Client: The target is a HEAT repeat domain-containing protein from Cyanophyceae.

Target sequence: MDKSIKVDSVVGGVLSTGEVGRDIVVNNLAAEEKTTLKEAAAEIKELLDRLSSTYPTTTVEEKANVAAKAIEEIKKKPDSKAKVFKALKAGGKAALIKLTDHPVIDILVSMLESLLKDGK

Starting nanobody sequence: DVQLVESGGGLVQAGGSLRLSCAASGFTSIDLYDYWGRQAPGKGREWVSGIIVGDGSTAYASSVKGRFTISRDNAKNTLYLQMNNLKPEDTALYYCAKYALDDDRVYHYWGQGTQVTVSS

Computed backbone of the complex, before any changes:
């Protein structure tokens, strides 16, 4: 199978299933949910910082490549996968993006939503 | 294996329109990101537009924004590019490409392309 990466894109705002018109209020989350969000964000940020020290992230193509690598690494670590998906199922997409604060996070979270819909 | 087959290219006068299609076939995988790229004679490959499968977010290269529209029919696993107000500089071989998750690996696939020629 070919493995070359040639991608340049930026994720725009699009309505996602299940989250239409709903505000996410991080301060009103249960303590467990806040902890899961913070842990997921910290693990994602650490992963993306490490990948972006090795791979460029200037263009959208480069960001998509890093996001793809991040997905592979998240899937290899069941505890990390569980935390990330638990945070996304709780409607924490906006909070994860804000807490992680990384150029690749928008694309990564959008790709992760595909995995959520398929139950993976 | 996934096979990507582009169609809809051809010769068109400047100001005209074309609609490209990319039919995907093969074994089941989780699609993450679909895009169109192009390669003009004597130039490198250029990303044109992409769509994130999970949330439907779209992005466009500045040279085509407002003129081209990417879309995807999820049921048919078919990617489209509506190209309006075509210019001679849009002349290129257009190819579709896909990032898809199969098992625990993200694969990058691309088609052979369809020729678009815009005469002045």
């Amino acid at each position: 199978m070919d493995k070359s990466i040639k991608v340049d894109s930026v994720v725009g705002g699009v309505l996602s299933t299940g989250e239409v018109g709903r505000d996410i209020v991080v301060n009103n989350l249960a303590a467990e949910e806040k902890t899961t969000l913070k842990e997921a964000a910290a693990e994602i940020k650490e992963l993306l910082d490490r990948l972006s020290s090795t791979y460029p992230t200037t263009t959208v193509e480069e960001k998509a490549n890093v996001a793809a690598k991040a997905i592979e690494e998240i899937k290899k670590k069941p505890d990390s996968k569980a935390k990330v998906f638990k945070a996304l199922k709780a409607g924490g997409k906006a909070a994860l993006i804000k807490l992680t604060d990384h150029p690749v996070i928008d694309i990564l979270v959008s790709m992760l939503e595909s995995l959520l819909k398929d139950g993976k | 294996d996934v096979q990507l087959v582009e169609s809809g290219g051809g010769l068109v006068q400047a100001g005209g329109s074309l609609r490209l299609s990319c039919a995907a076939s093969g074994f089941t995988s989780i699609d993450l990101y679909d895009y169109w790229g192009r390669q003009a004679p004597g130039k490198g490959r250029e990303w044109v537009s992409g769509i994130i499968v999970g949330d439907g977010s779209t992005a466009y290269a500045s040279s085509v924004k407002g003129r081209f529209t990417i879309s995807r029919d999820n049921a048919k696993n078919t990617l489209y590019l509506q190209m309006n107000n075509l210019k001679p500089e849009d002349t290129a071989l257009y190819y579709c490409a896909k990032y898809a998750l199969d098992d625990d690996r993200v694969y990058h696939y691309w088609g052979q392309g369809t020729q678009v020629t815009v005469s002045s």

Consultant: All structures and effects here are computed predictions, not measurements, and real binding may differ.

Client: What does R105E, in the binder's CDR3, do?

Consultant: It is predicted to weaken binding. R105 only grazes the target's E72, and the variant cannot be placed reliably, though repulsion between the glutamates is plausible. The starting design remains the parent, the best so far, on which each step builds.

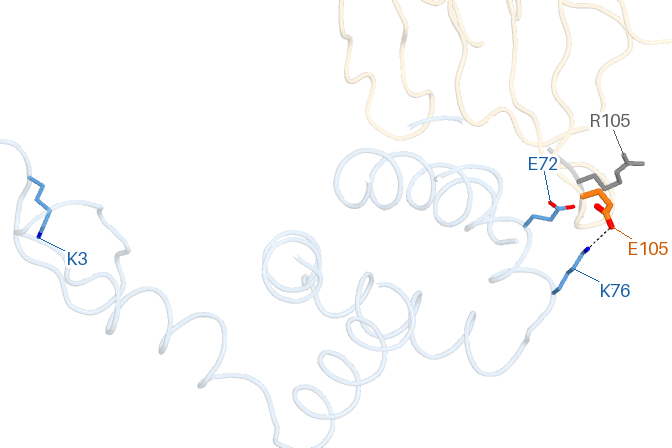
R105E with target K3, E72 and K76; the old side chain is gray, the new one orange and target residues blue. Throughout, dashed lines are the polar contacts of just the one model drawn; only those that persist from model to model count as bonds in the text.

Client: And S57A, in CDR2?

Consultant: Predicted binding is about the same. S57 rests against the target's V11, while alanine has no lasting contact and the pose shifts. That contact seems dispensable, and the parent stays.

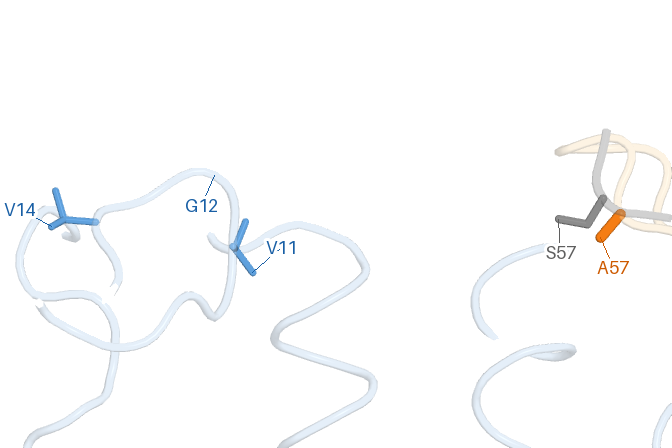
S57A with target V11, G12 and V14.

Client: What about D104Q, in CDR3?

Consultant: It makes little predicted difference, so it is not kept. D104 lies against the target's K75; glutamine, in a shifted pose, only brushes E72, K75 and K76. The negative charge appears unnecessary.

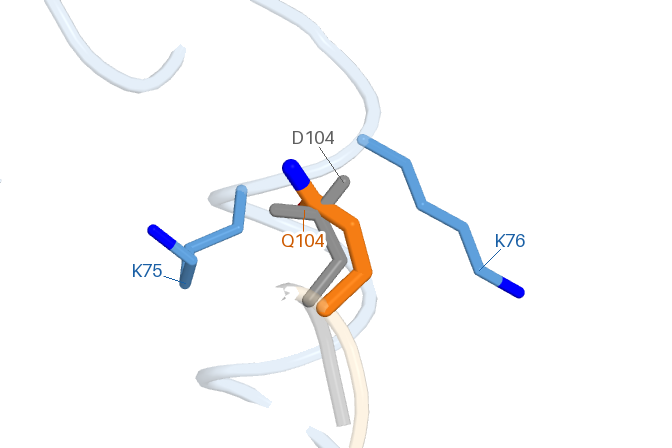
D104Q with target K75 and K76.

Client: Suppose L32F in CDR1 comes with G54N in CDR2?

Consultant: The pair is predicted to weaken binding greatly and is dropped. In the parent, L32 meets the target's M111, and the G54 backbone hydrogen-bonds to target S114 and K117. The variant has no dependable pose. Either larger side chain might crowd the interface.

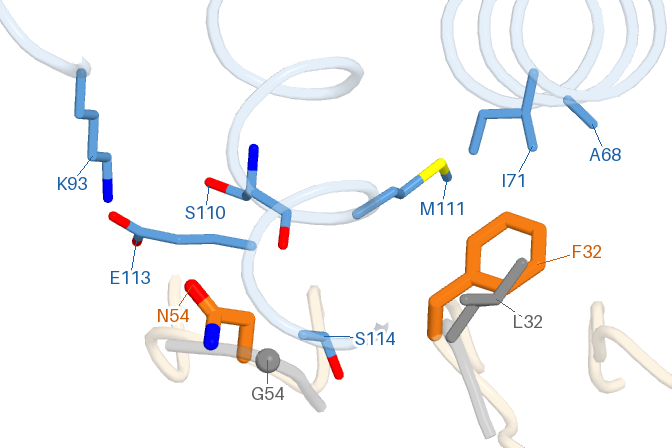
L32F and G54N with target residues including A68, I71, M111 and S114.

Client: How does D104Y fare?

Consultant: Binding is expected to stay level. The pose shifts and tyrosine lies against the target's K76 as well as K75, so added contact need not bring a gain. The parent keeps D104.

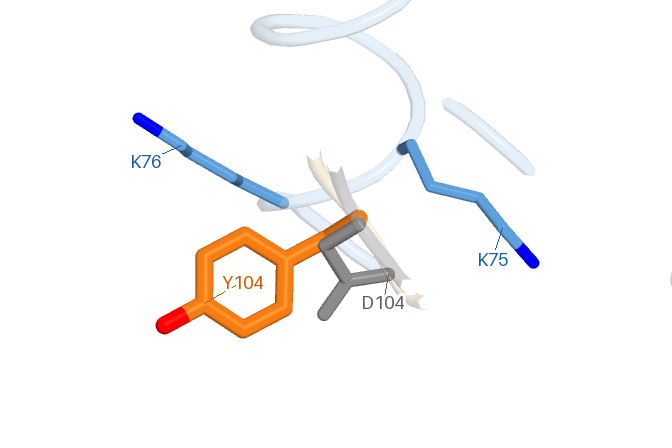
D104Y with target K75 and K76.

Client: What happens with D55W, in CDR2?

Consultant: This swap is predicted to weaken binding. D55 forms a salt bridge with the target's K93 and a hydrogen bond to its S110, despite sitting near the acidic E113. Tryptophan leaves the pose uncertain, perhaps because it cannot replace those polar links. D55 stays.

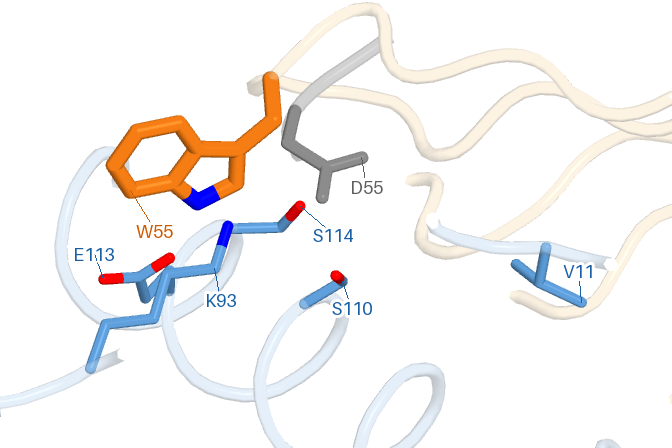
D55W with target residues including K93, S110 and E113.

Client: And Y35F in CDR1 together with G54Q?

Consultant: They are predicted to weaken binding sharply, so neither is kept. Y35 has no stable contact, whereas the G54 backbone bonds to the target. Both steps that put an amide at 54 lack a reliable pose, which casts suspicion there, but neither isolates it.

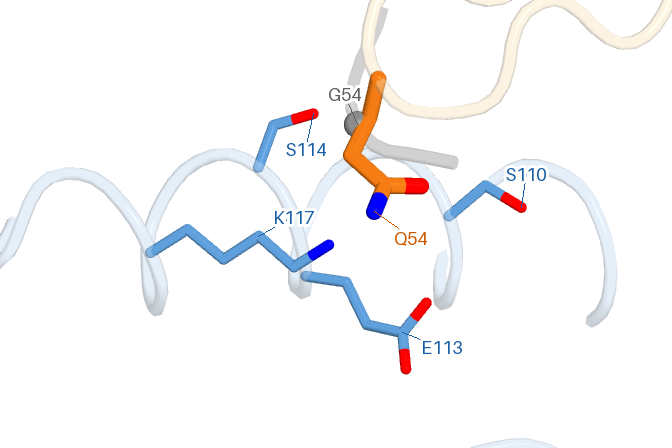
G54Q with target S110, E113, S114 and K117.

Client: What of I30D in CDR1 with V106N in CDR3?

Consultant: Predicted binding weakens greatly, and the parent stands. I30 sits against target S114, L115, D118 and K120. V106 meets target A68, I71 and E72, with a backbone hydrogen bond to E72. No clear pose survives, possibly because both nonpolar side chains turn polar, though their shares cannot be separated.

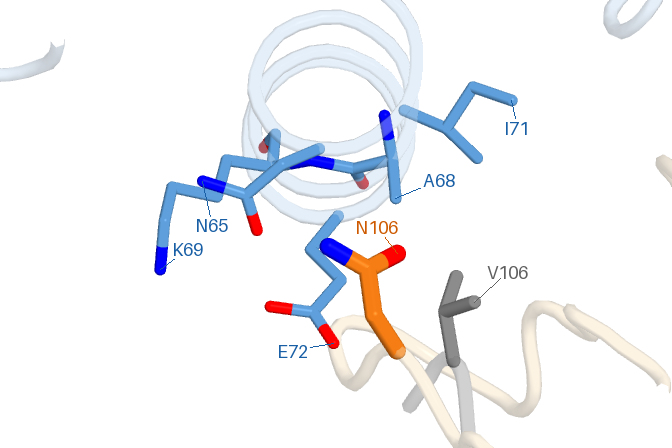
V106N, laid onto the parent's pose, with target residues including A68, I71 and E72.

Client: And V106H alone?

Consultant: That is predicted to weaken binding severely too. The variant has no trustworthy placement; presumably compact valine fits against the target helix at A68 and E72 where a larger, more polar ring cannot. V106 stays.

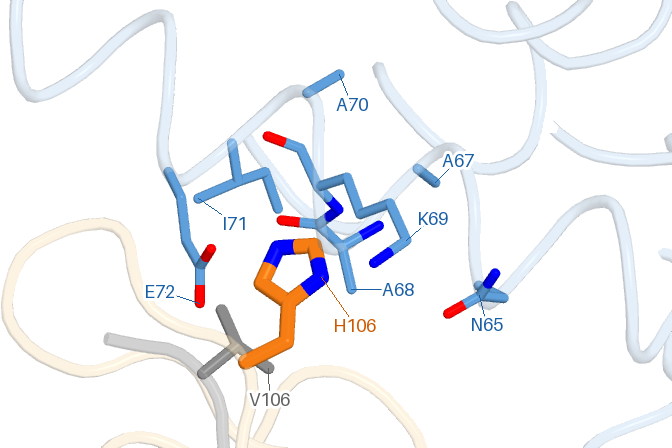
V106H, laid onto the parent's pose, with target residues including A68, I71 and E72.

Client: What does Y107W do in CDR3?

Consultant: It leaves predicted binding essentially unchanged. The pose moves, but neither ring holds a contact with the target. The parent is retained.

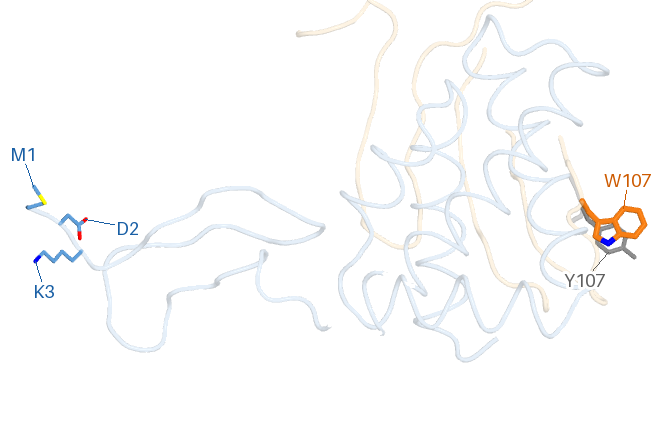
Y107W with target M1, D2 and K3.

Client: How about Y35K, in CDR1?

Consultant: It is predicted to strengthen binding, and this becomes the parent. Where tyrosine has no steady partner, lysine forms a salt bridge with the target's E61, the likely source of the gain. The pose shifts: binder Y33 leaves target M111 to hydrogen-bond to E61, and binder A59 meets target V60. Binder I52 loses target S110, and G54 loses its backbone bond to target S114.

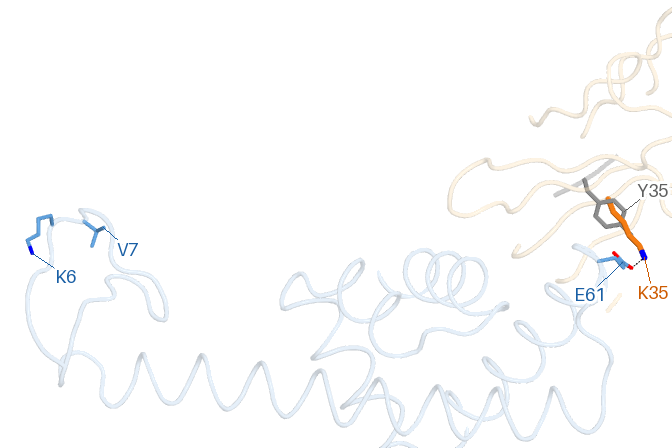
Y35K with target K6, V7 and E61.

Client: On that parent, what does R105W do?

Consultant: Binding is predicted to weaken, so R105 stays. Arginine now sits near the target's like-charged K76, while tryptophan just skims target E72. Removing that repulsion might seem helpful, so the contacts do not explain the result.

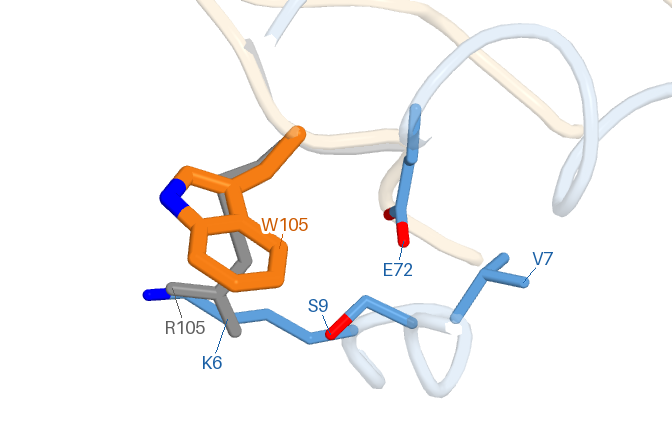
R105W, with the parent laid onto the new pose, and target K6, V7, S9 and E72.

Client: And Y33F, in CDR1?

Consultant: This step is predicted to weaken binding. Phenylalanine still lies against the target's E61 and A64 but lacks the hydroxyl that bonds to E61, and binder L101 loses target I71. That hydrogen bond seems to matter, and Y33 is kept.

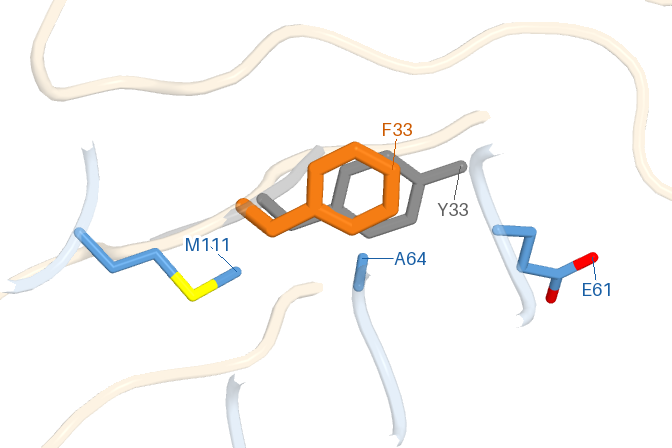
Y33F with target E61, A64 and M111.

Client: What about Y99I, in CDR3?

Consultant: The swap is predicted to strengthen binding and is carried forward. Tyrosine presses against the target's A64 and N65, whereas isoleucine only brushes N65 and A68. Meanwhile, binder L32 gains target A68, and binder D104 regains target K75. The smaller side chain may let its neighbours settle closer.

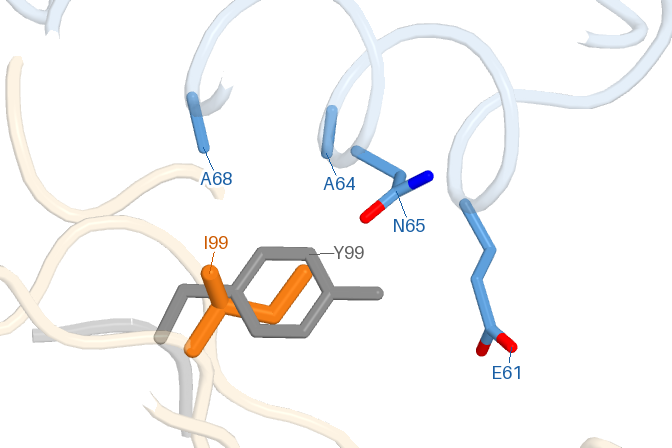
Y99I with target E61, A64, N65 and A68.

Client: How does L32V, in CDR1, compare?

Consultant: It is predicted to weaken binding greatly, so L32 stays. Leucine spans the target's A68, I71 and M111; valine reaches only M111, and binder L101 loses target K75. Valine is apparently too short for this nonpolar patch.

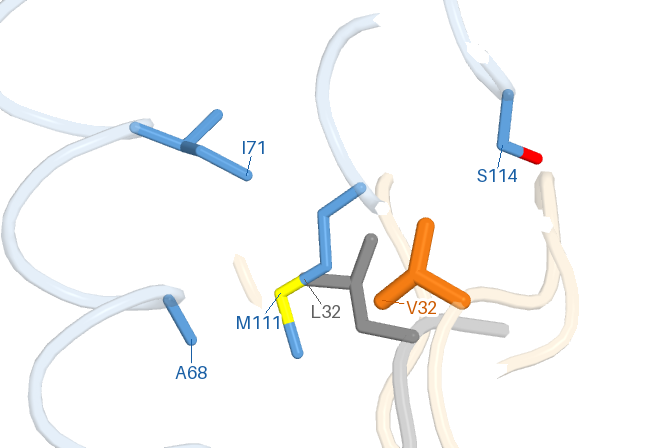
L32V with target A68, I71, M111 and S114.

Client: What if the reversal K35Y comes with I52F in CDR2?

Consultant: Together they are predicted to weaken binding, and the parent stands. Y35 hydrogen-bonds to the target's E61, but the salt bridge goes, as do binder W47's hydrogen bond and Y33's packing there. F52 reaches target S110 and M111 besides the I107 that isoleucine touches. The looser hold on E61 may outweigh the new contacts, though this step does not isolate either swap.

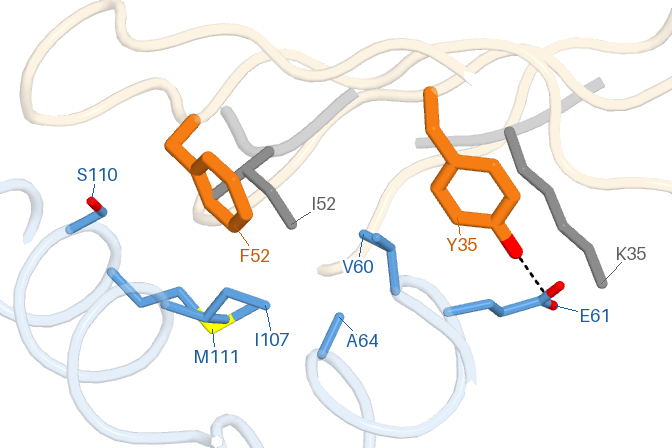
I52F and K35Y with target residues including E61, I107, S110 and M111.

Client: And V106W, in CDR3?

Consultant: A large weakening of binding is predicted. Valine nestles against the target's A68 and E72, its backbone bonded to E72, while tryptophan gives no reliable pose. As with histidine, there is probably too little room. The swap is dropped.

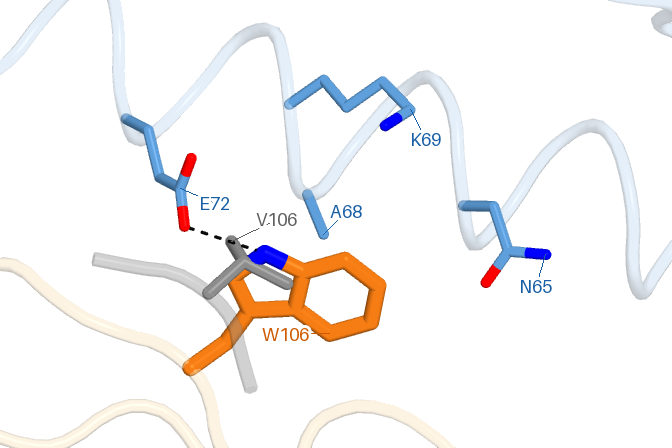
V106W with target N65, A68, K69 and E72.

Client: What about G54S in CDR2 with L101Y in CDR3?

Consultant: The pair is predicted to strengthen binding, and both are kept. Glycine only grazes the target's S110 and S114, whereas serine touches and hydrogen-bonds to S110, perhaps fitting where the longer amides might not. Y101 covers target I71, K75 and L115, as leucine does. Binder I52 gains target V60 and M111, while D55 loses its packing against S110. Neither swap can be credited alone.

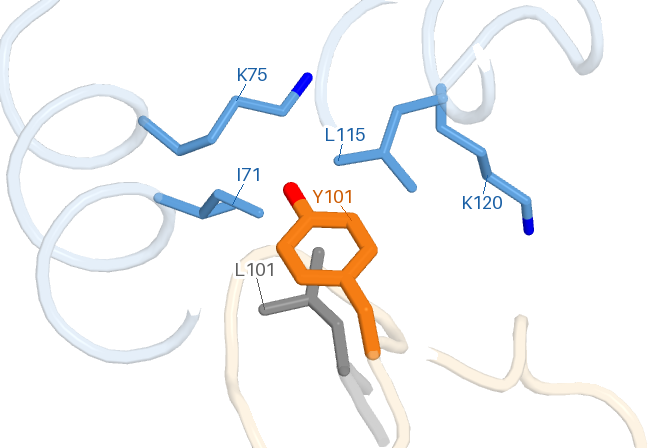
L101Y with target I71, K75, L115 and K120.

Client: Which design is best overall?

Consultant: The one carrying Y35K, G54S, Y99I and L101Y. It is predicted to bind far more strongly than the start, with a confidently modelled interface.

Its sequence: DVQLVESGGGLVQAGGSLRLSCAASGFTSIDLYDKWGRQAPGKGREWVSGIIVSDGSTAYASSVKGRFTISRDNAKNTLYLQMNNLKPEDTALYYCAKIAYDDDRVYHYWGQGTQVTVSS

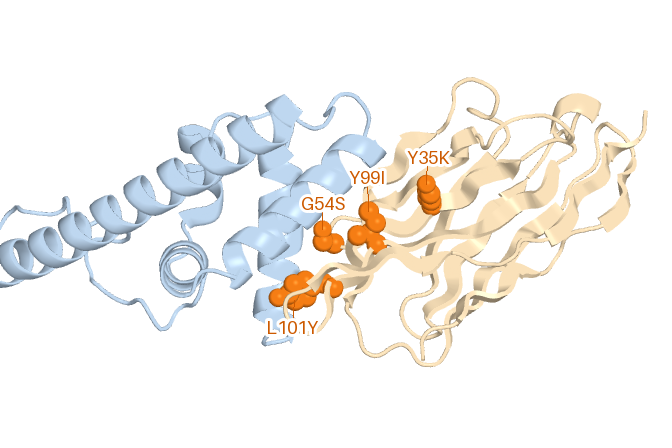
The final complex, with the target pale blue, the binder pale orange and side chains that differ from the start as orange spheres.

Client: So what does this target want from a binder?

Consultant: The predictions favor polar partners around the target's E61: a positive lysine at binder position 35, with hydrogen bonds from Y33 and framework W47. They also favor nonpolar cover for the target's helices, with I30 on L115, a full-length leucine at 32 on A68 and M111, I52 on V60, I107 and M111, and a compact valine at 106 whose backbone bonds to E72. Isoleucine is preferred to tyrosine at 99, and a small serine at 54 is favored together with tyrosine at 101.

They disfavor bulky rings at binder position 106, shortening L32, removing Y33's hydroxyl, tryptophan at 55, and glutamate or tryptophan at 105. Amides at 54 and aspartate at 30 are suspect, though seen only in pairs. The swaps at 57, 104 and 107 make little predicted difference.